Client: Here are the two sequences.

Target, outer membrane protein assembly factor BamC from Immundisolibacter cernigliae: MVPEDFARAWRSVGKALEAAEMKVDDRDRSRGLYFVDYKHRKPRGRIARTLMFWGDDESTQKERFLVLLQSAGEQTNVLVFDEKEKLVTAPVAEDILRKIQQNLD

Starting minibinder: DDDDEEEDERRQRAFFDASRRNVGSAAVRLLLRALREAARSSSSSSSSPSIPVLFISKDRGRRASLNYLNLDAFIRFIDAQ

In silico complex, binder last:
Amino acid sequence: MVPEDFARAWRSVGKALEAAEMKVDDRDRSRGLYFVDYKHRKPRGRIARTLMFWGDDESTQKERFLVLLQSAGEQTNVLVFDEKEKLVTAPVAEDILRKIQQNLD
Amino acid sequence: DDDDEEEDERRQRAFFDASRRNVGSAAVRLLLRALREAARSSSSSSSSPSIPVLFISKDRGRRASLNYLNLDAFIRFIDAQ
Repeated sequence: MVPEDFARAWRSVGKALEAAEMKVDDRDRSRGLYFVDYKHRKPRGRIARTLMFWGDDESTQKERFLVLLQSAGEQTNVLVFDEKEKLVTAPVAEDILRKIQQNLD
Repeated sequence: DDDDEEEDERRQRAFFDASRRNVGSAAVRLLLRALREAARSSSSSSSSPSIPVLFISKDRGRRASLNYLNLDAFIRFIDAQ
């Protein structure tokens, strides 16, 4: 039996991920996990900046992330892991969470 | 607004309490393993990593709050059980 607040948060986060153009590759609701493919942009190094004169100044990198939802009663907590199940502390984790936040109903 | 800061503290407390209360769940076991691994990797570092967490609730005002977790504080809270 899943708390109503978690069930609502689960659906809202799933919608937010799709609205933010993150591809939901798989779902494991019993563990509270969304498996997400996310294209994000990284500035290229100094050599890539030189080539930017001839094209894009950023490269797009597609990585797989795990978005964990943890039920805490009326609150649901959301964290980001990489595909090796390690916490992501790089700016991309904040980016993902901000996009979820911006697309919640 | 001071009420927003108090709400953020309440949400962080709820995260800490729920994590300790549910240490046997698959979600919390994943979280704790990942946090302990991150702490071990940074033990010789001069700073603790900050972990972004989104807190979602249906409270009026702010439905979702992006917060940053102090890794060492969280692990100490869990281990103090």

Where does the binder sit?

Consultant: The structures and outcomes here are model predictions, so experiments could tell a different story. The binder's first strand pairs with the target's strand at Thr76 and Val78, beside a target helix bearing Leu97 and Gln101. The binder's first helix lies near the target's Gln70 and Gln75, and its second covers Phe81 and the Glu85 to Leu87 loop.

Client: With that as the baseline, what about changing the binder's alanine 34 to glycine, serine 50 to threonine, asparagine 70 to aspartate and isoleucine 75 to leucine?

Consultant: The candidate is predicted to be neutral. Ala34, in the second helix, rests on the target's Phe81 and Leu87, which glycine only grazes. The other positions have little or no target contact.

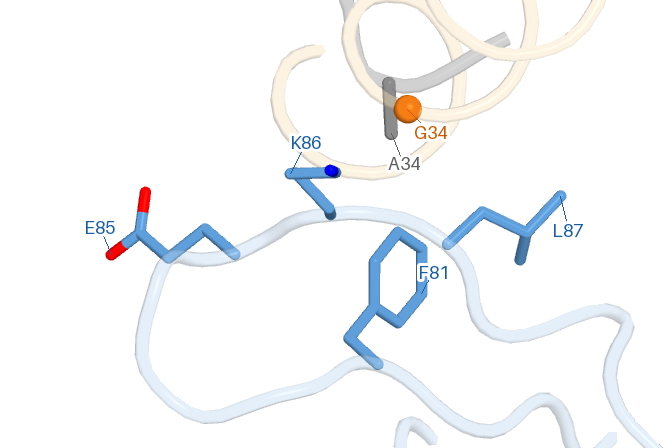
Alanine 34 to glycine near the target's Phe81 and Leu87, with the old side chain gray, the new orange and target residues blue. In every panel, a dashed line is a polar contact in that particular model; only those that persist from model to model count as bonds in the text.

Client: And tyrosine 68 to aspartate?

Consultant: Also predicted to be neutral. The binder's second strand gives up a hydrogen bond and packing against the target's Glu94, which suggests those contacts are dispensable.

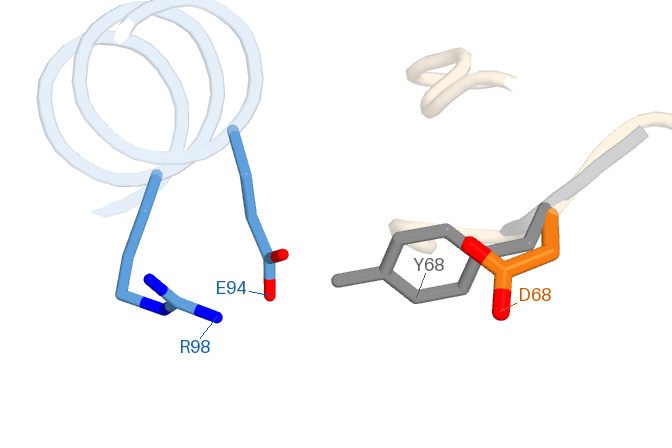
Tyrosine 68 to aspartate beside the target's Glu94 and Arg98.

Client: What about serine 57 to arginine, lysine 58 to isoleucine, arginine 63 to lysine and alanine 64 to threonine?

Consultant: These are expected to reduce affinity. The binder's Lys58 trades its salt bridge to the target's Asp5 for nonpolar contacts, and position 63 loses its hydrogen bonds. Binder Arg57 reaches target Gln75 and binder Thr64 meets target Leu104, but the pose shifts, and no single change can be blamed.

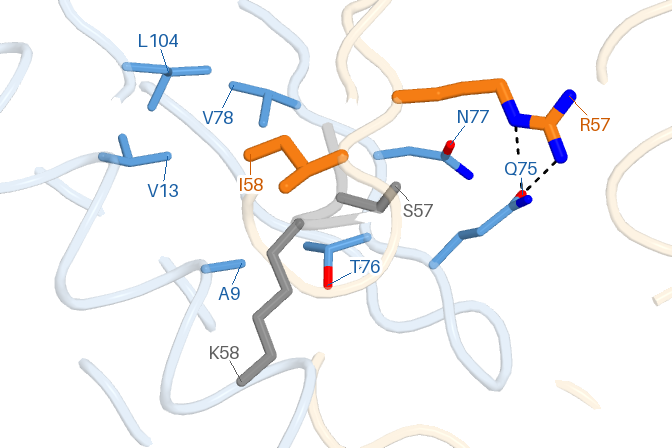
Lysine 58 to isoleucine and serine 57 to arginine near the target's Ala9, Gln75, Val78 and Leu104, with the old binder laid onto the new pose.

Client: Alanine 34 to valine?

Consultant: That is expected to enhance affinity greatly, and it becomes the baseline. Valine keeps the target's Phe81 and Leu87 and adds Glu85 and Lys86, while the binder's Ala38 settles against target Leu87. The branched nonpolar side chain probably fills space that alanine leaves empty.

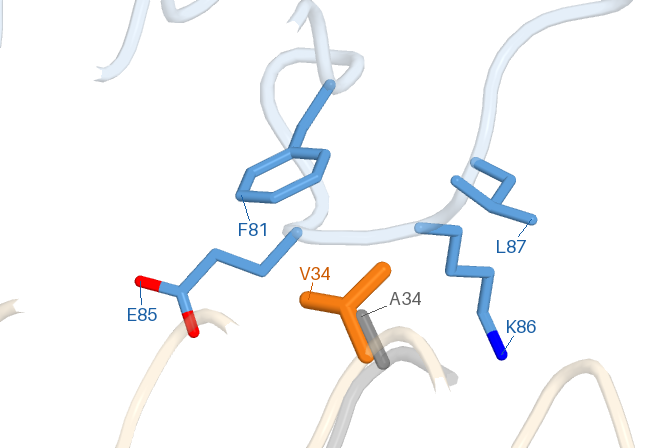
Alanine 34 to valine against the target's Phe81, Glu85, Lys86 and Leu87.

Client: How about alanine 14 to glutamine, alanine 27 to glutamate, serine 50 to glutamate and alanine 64 to tyrosine?

Consultant: The predicted effect is neutral, so the baseline stays. The binder's Gln14 hydrogen bonds to the backbone of target Ala72, its Tyr64 lies against the target's Gln101, Leu104 and Asp105, and both glutamates merely brush the surface. Added contacts need not bring a gain.

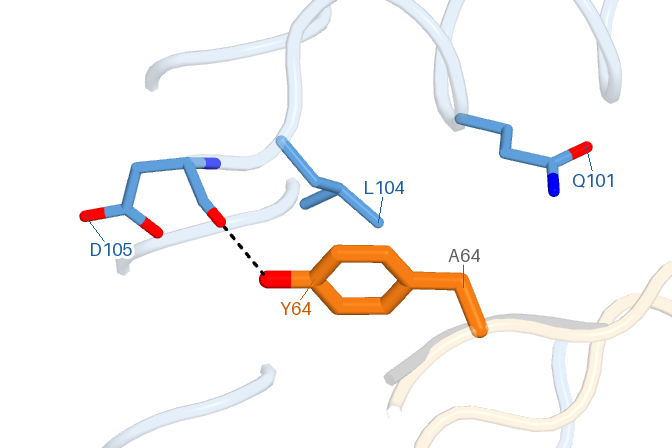
Alanine 64 to tyrosine beside the target's Gln101, Leu104 and Asp105.

Client: Leucine 30 to arginine?

Consultant: It is predicted to be strongly deleterious. The binder's Leu30 nestles against the target's Leu33, Phe81 and Glu85. Arginine abandons that packing and brings positive charge near the target's Arg31, and the salt bridge from binder Arg33 to target Glu85 disappears. This patch seems to need a nonpolar partner.

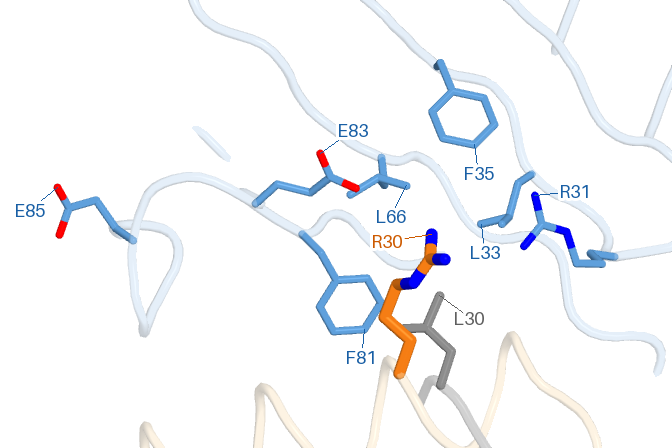
Leucine 30 to arginine among the target's Arg31, Leu33, Phe81 and Glu85.

Client: What about arginine 33 to histidine, valine 53 to isoleucine and alanine 64 to glycine?

Consultant: Together they are expected to reduce affinity. The binder's Ile53 still touches target Leu79, and its Gly64 keeps the backbone hydrogen bond to target Gln101. Histidine loses the salt bridge to target Glu85, a plausible cause, though binder Phe15 also leaves target Leu79.

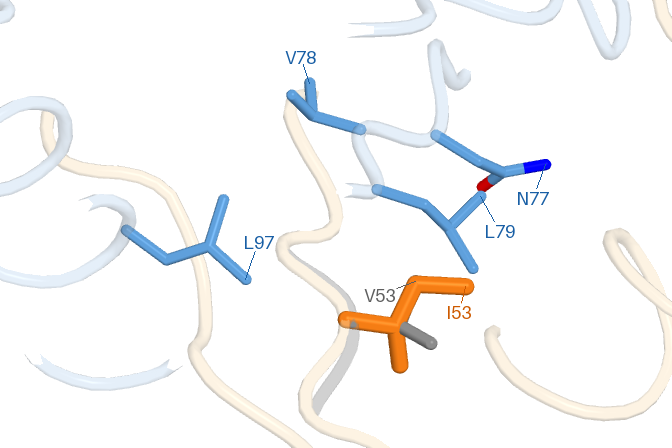
Valine 53 to isoleucine near the target's Asn77, Val78 and Leu79.

Client: Serine 57 to leucine?

Consultant: A large reduction in affinity is expected. In the binder's first strand, either residue only skims the target's Glu74. Some packing rearranges elsewhere, but the contacts do not explain so big a loss.

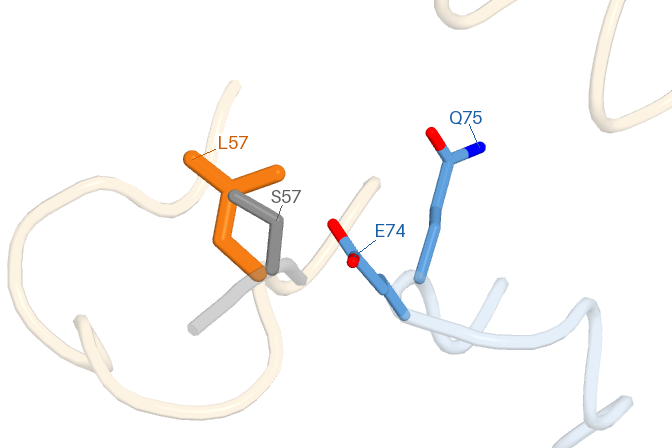
Serine 57 to leucine beside the target's Glu74 and Gln75.

Client: And leucine 30 to lysine, arginine 33 to asparagine and phenylalanine 55 to tyrosine?

Consultant: This candidate is predicted to be highly deleterious. The binder's Tyr55 preserves contact with the target's Gln75 and Asn77, but its Lys30 hardly reaches target Phe81, and its Asn33 drops the salt bridge. That echoes arginine at position 30, though the changes cannot be separated here.

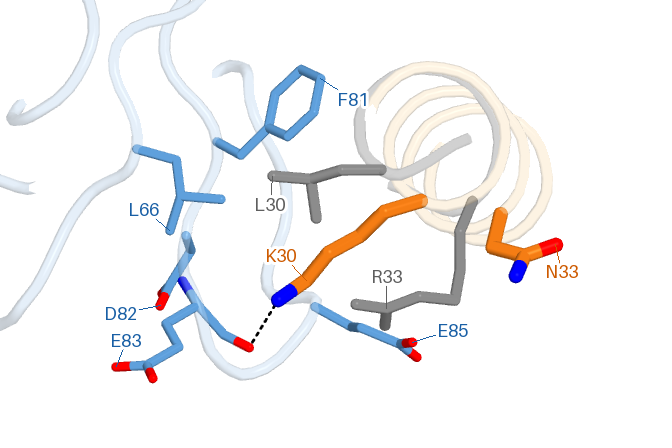
Leucine 30 to lysine and arginine 33 to asparagine near the target's Phe81 and Glu85, with the old binder laid onto the new pose.

Client: Isoleucine 51 to valine?

Consultant: That is predicted to be neutral. Both residues, in the binder's first strand, touch the target's Leu87, so the extra carbon appears unnecessary.

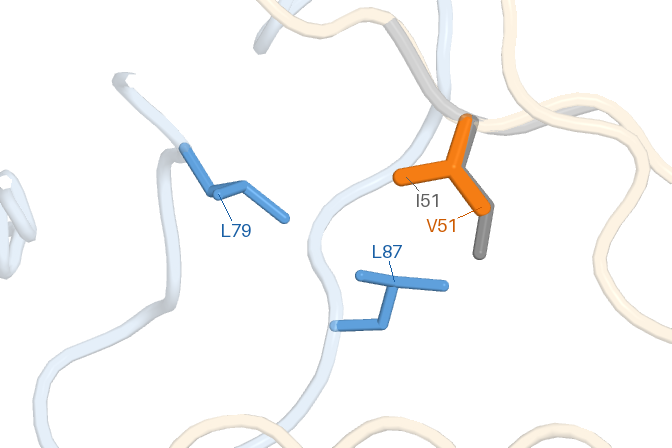
Isoleucine 51 to valine near the target's Leu79 and Leu87.

Client: What about arginine 11 to tyrosine, valine 34 to lysine and isoleucine 56 to serine?

Consultant: Affinity is expected to fall sharply. The binder's Tyr11 loses the hydrogen bond to target Gln75. Its Lys34 gains a salt bridge to target Glu85 but leaves Leu87, and its Ser56 keeps the strand pairing without covering the target's Val78 and Leu104. The pose shifts, perhaps because so much nonpolar packing goes.

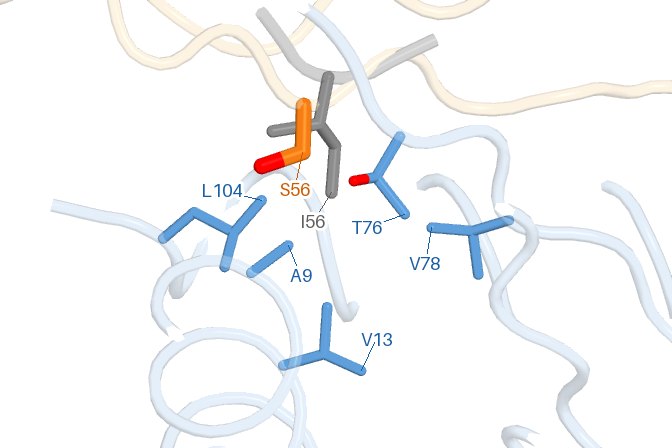
Isoleucine 56 to serine near the target's Thr76, Val78 and Leu104.

Client: Arginine 11 to alanine, alanine 18 to serine and proline 52 to threonine?

Consultant: The set is predicted to be beneficial and becomes the baseline. The binder's Ala11 retains the backbone hydrogen bond to target Gln75, and its Ser18 replaces its Ser19 in hydrogen bonding to target Gln70. In the first strand, binder Thr52 exchanges the target's Ala90 for Leu97. Threonine generally suits strands better than proline, but the credit belongs to the group.

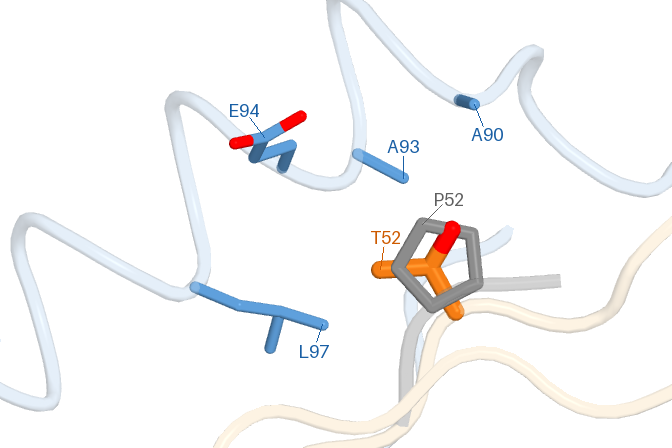
Proline 52 to threonine beside the target's Ala90, Ala93, Glu94 and Leu97.

Client: How about alanine 14 to arginine, leucine 31 to isoleucine, serine 41 to glutamate and leucine 66 to valine?

Consultant: These are expected to enhance affinity, giving a new baseline. The binder's Arg14 hydrogen bonds to target Gln75, and its Glu41 forms a salt bridge with target Lys86. Binder Ile31 adds the target's Gln70 to Leu68 and Leu79, while binder Val66 adds the target's Arg98 to Leu97. Any of these could contribute.

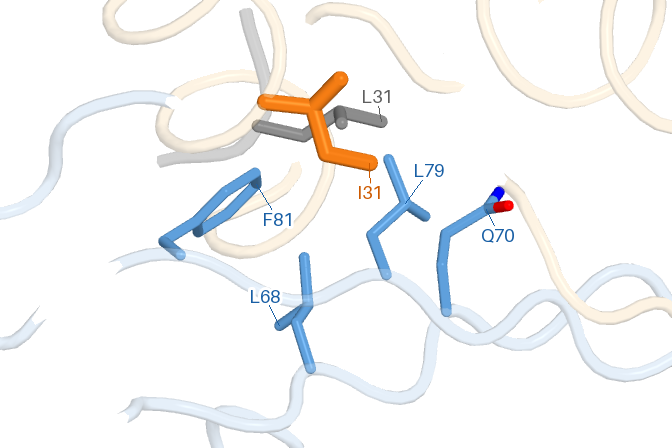
Leucine 31 to isoleucine among the target's Leu68, Gln70, Leu79 and Phe81.

Client: Alanine 64 to proline?

Consultant: The prediction is neutral. Proline keeps the backbone hydrogen bond to the target's Gln101 and adds contact with Leu104, possibly offset by lost contacts at target Gln75.

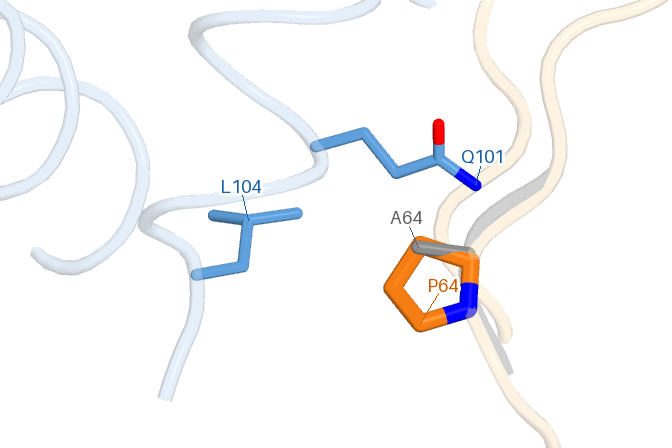
Alanine 64 to proline beside the target's Gln101 and Leu104.

Client: Phenylalanine 55 to tryptophan?

Consultant: It is predicted to be deleterious. Both rings lie against the target's Gln75 and Asn77, so tryptophan's bulk finds no new partner. Binder Tyr68 loses packing with target Glu94, but that looked dispensable earlier, leaving the cause unclear.

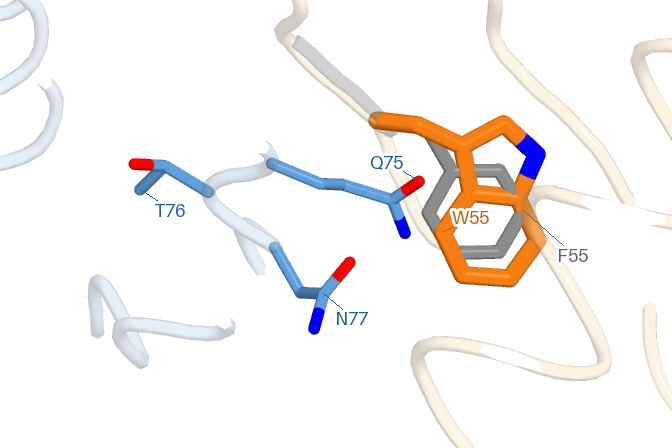
Phenylalanine 55 to tryptophan over the target's Gln75, Thr76 and Asn77.

Client: And serine 18 to alanine, threonine 52 to proline and valine 66 to leucine?

Consultant: Restoring these starting residues is expected to reduce affinity. The binder's position 18 loses its hydrogen bond to target Gln70, position 52 leaves target Leu97, and position 66 leaves target Arg98. At least one of the replaced residues appears to matter.

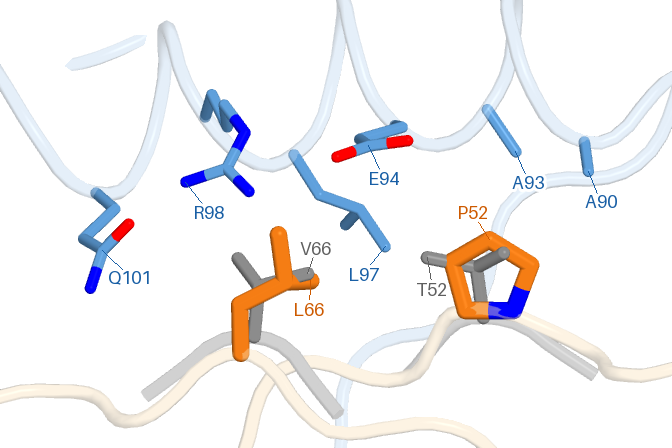
Threonine 52 to proline and valine 66 to leucine near the target's Ala93, Glu94, Leu97 and Arg98.

Client: Which design is best overall?

Consultant: The one carrying Ala11, Arg14, Ser18, Ile31, Val34, Glu41, Thr52 and Val66. It has a confidently modelled interface and is expected to enhance affinity greatly over the start.

Its sequence: DDDDEEEDERAQRRFFDSSRRNVGSAAVRLILRVLREAARESSSSSSSPSITVLFISKDRGRRASVNYLNLDAFIRFIDAQ

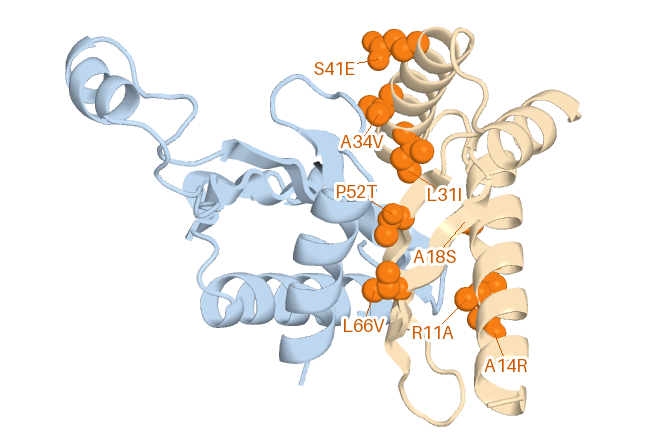
The final complex, with the target pale blue, the binder pale orange and side chains differing from the start as orange spheres.

Client: So what does this target want from a binder?

Consultant: The predictions favor nonpolar cover of the target's Leu33, Phe81 and Leu87, with the clearest evidence for binder Leu30 and Val34. The best design also pairs its strand with the target's Thr76 and Val78, placing binder Leu54 and Ile56 against nonpolar residues.

With less certainty, they favor the binder's branched Ile31, Thr52 and Val66, and polar partners around the core: binder Arg33 for target Glu85, binder Glu41 for target Lys86, and binder Arg14 and Ser18 for the target's Gln75 and Gln70.

Binder positions 51, 64 and 68 look tolerant. The predictions argue against positive charge at 30, leucine at 57 and tryptophan at 55, and more tentatively against lysine at 34 and serine at 56.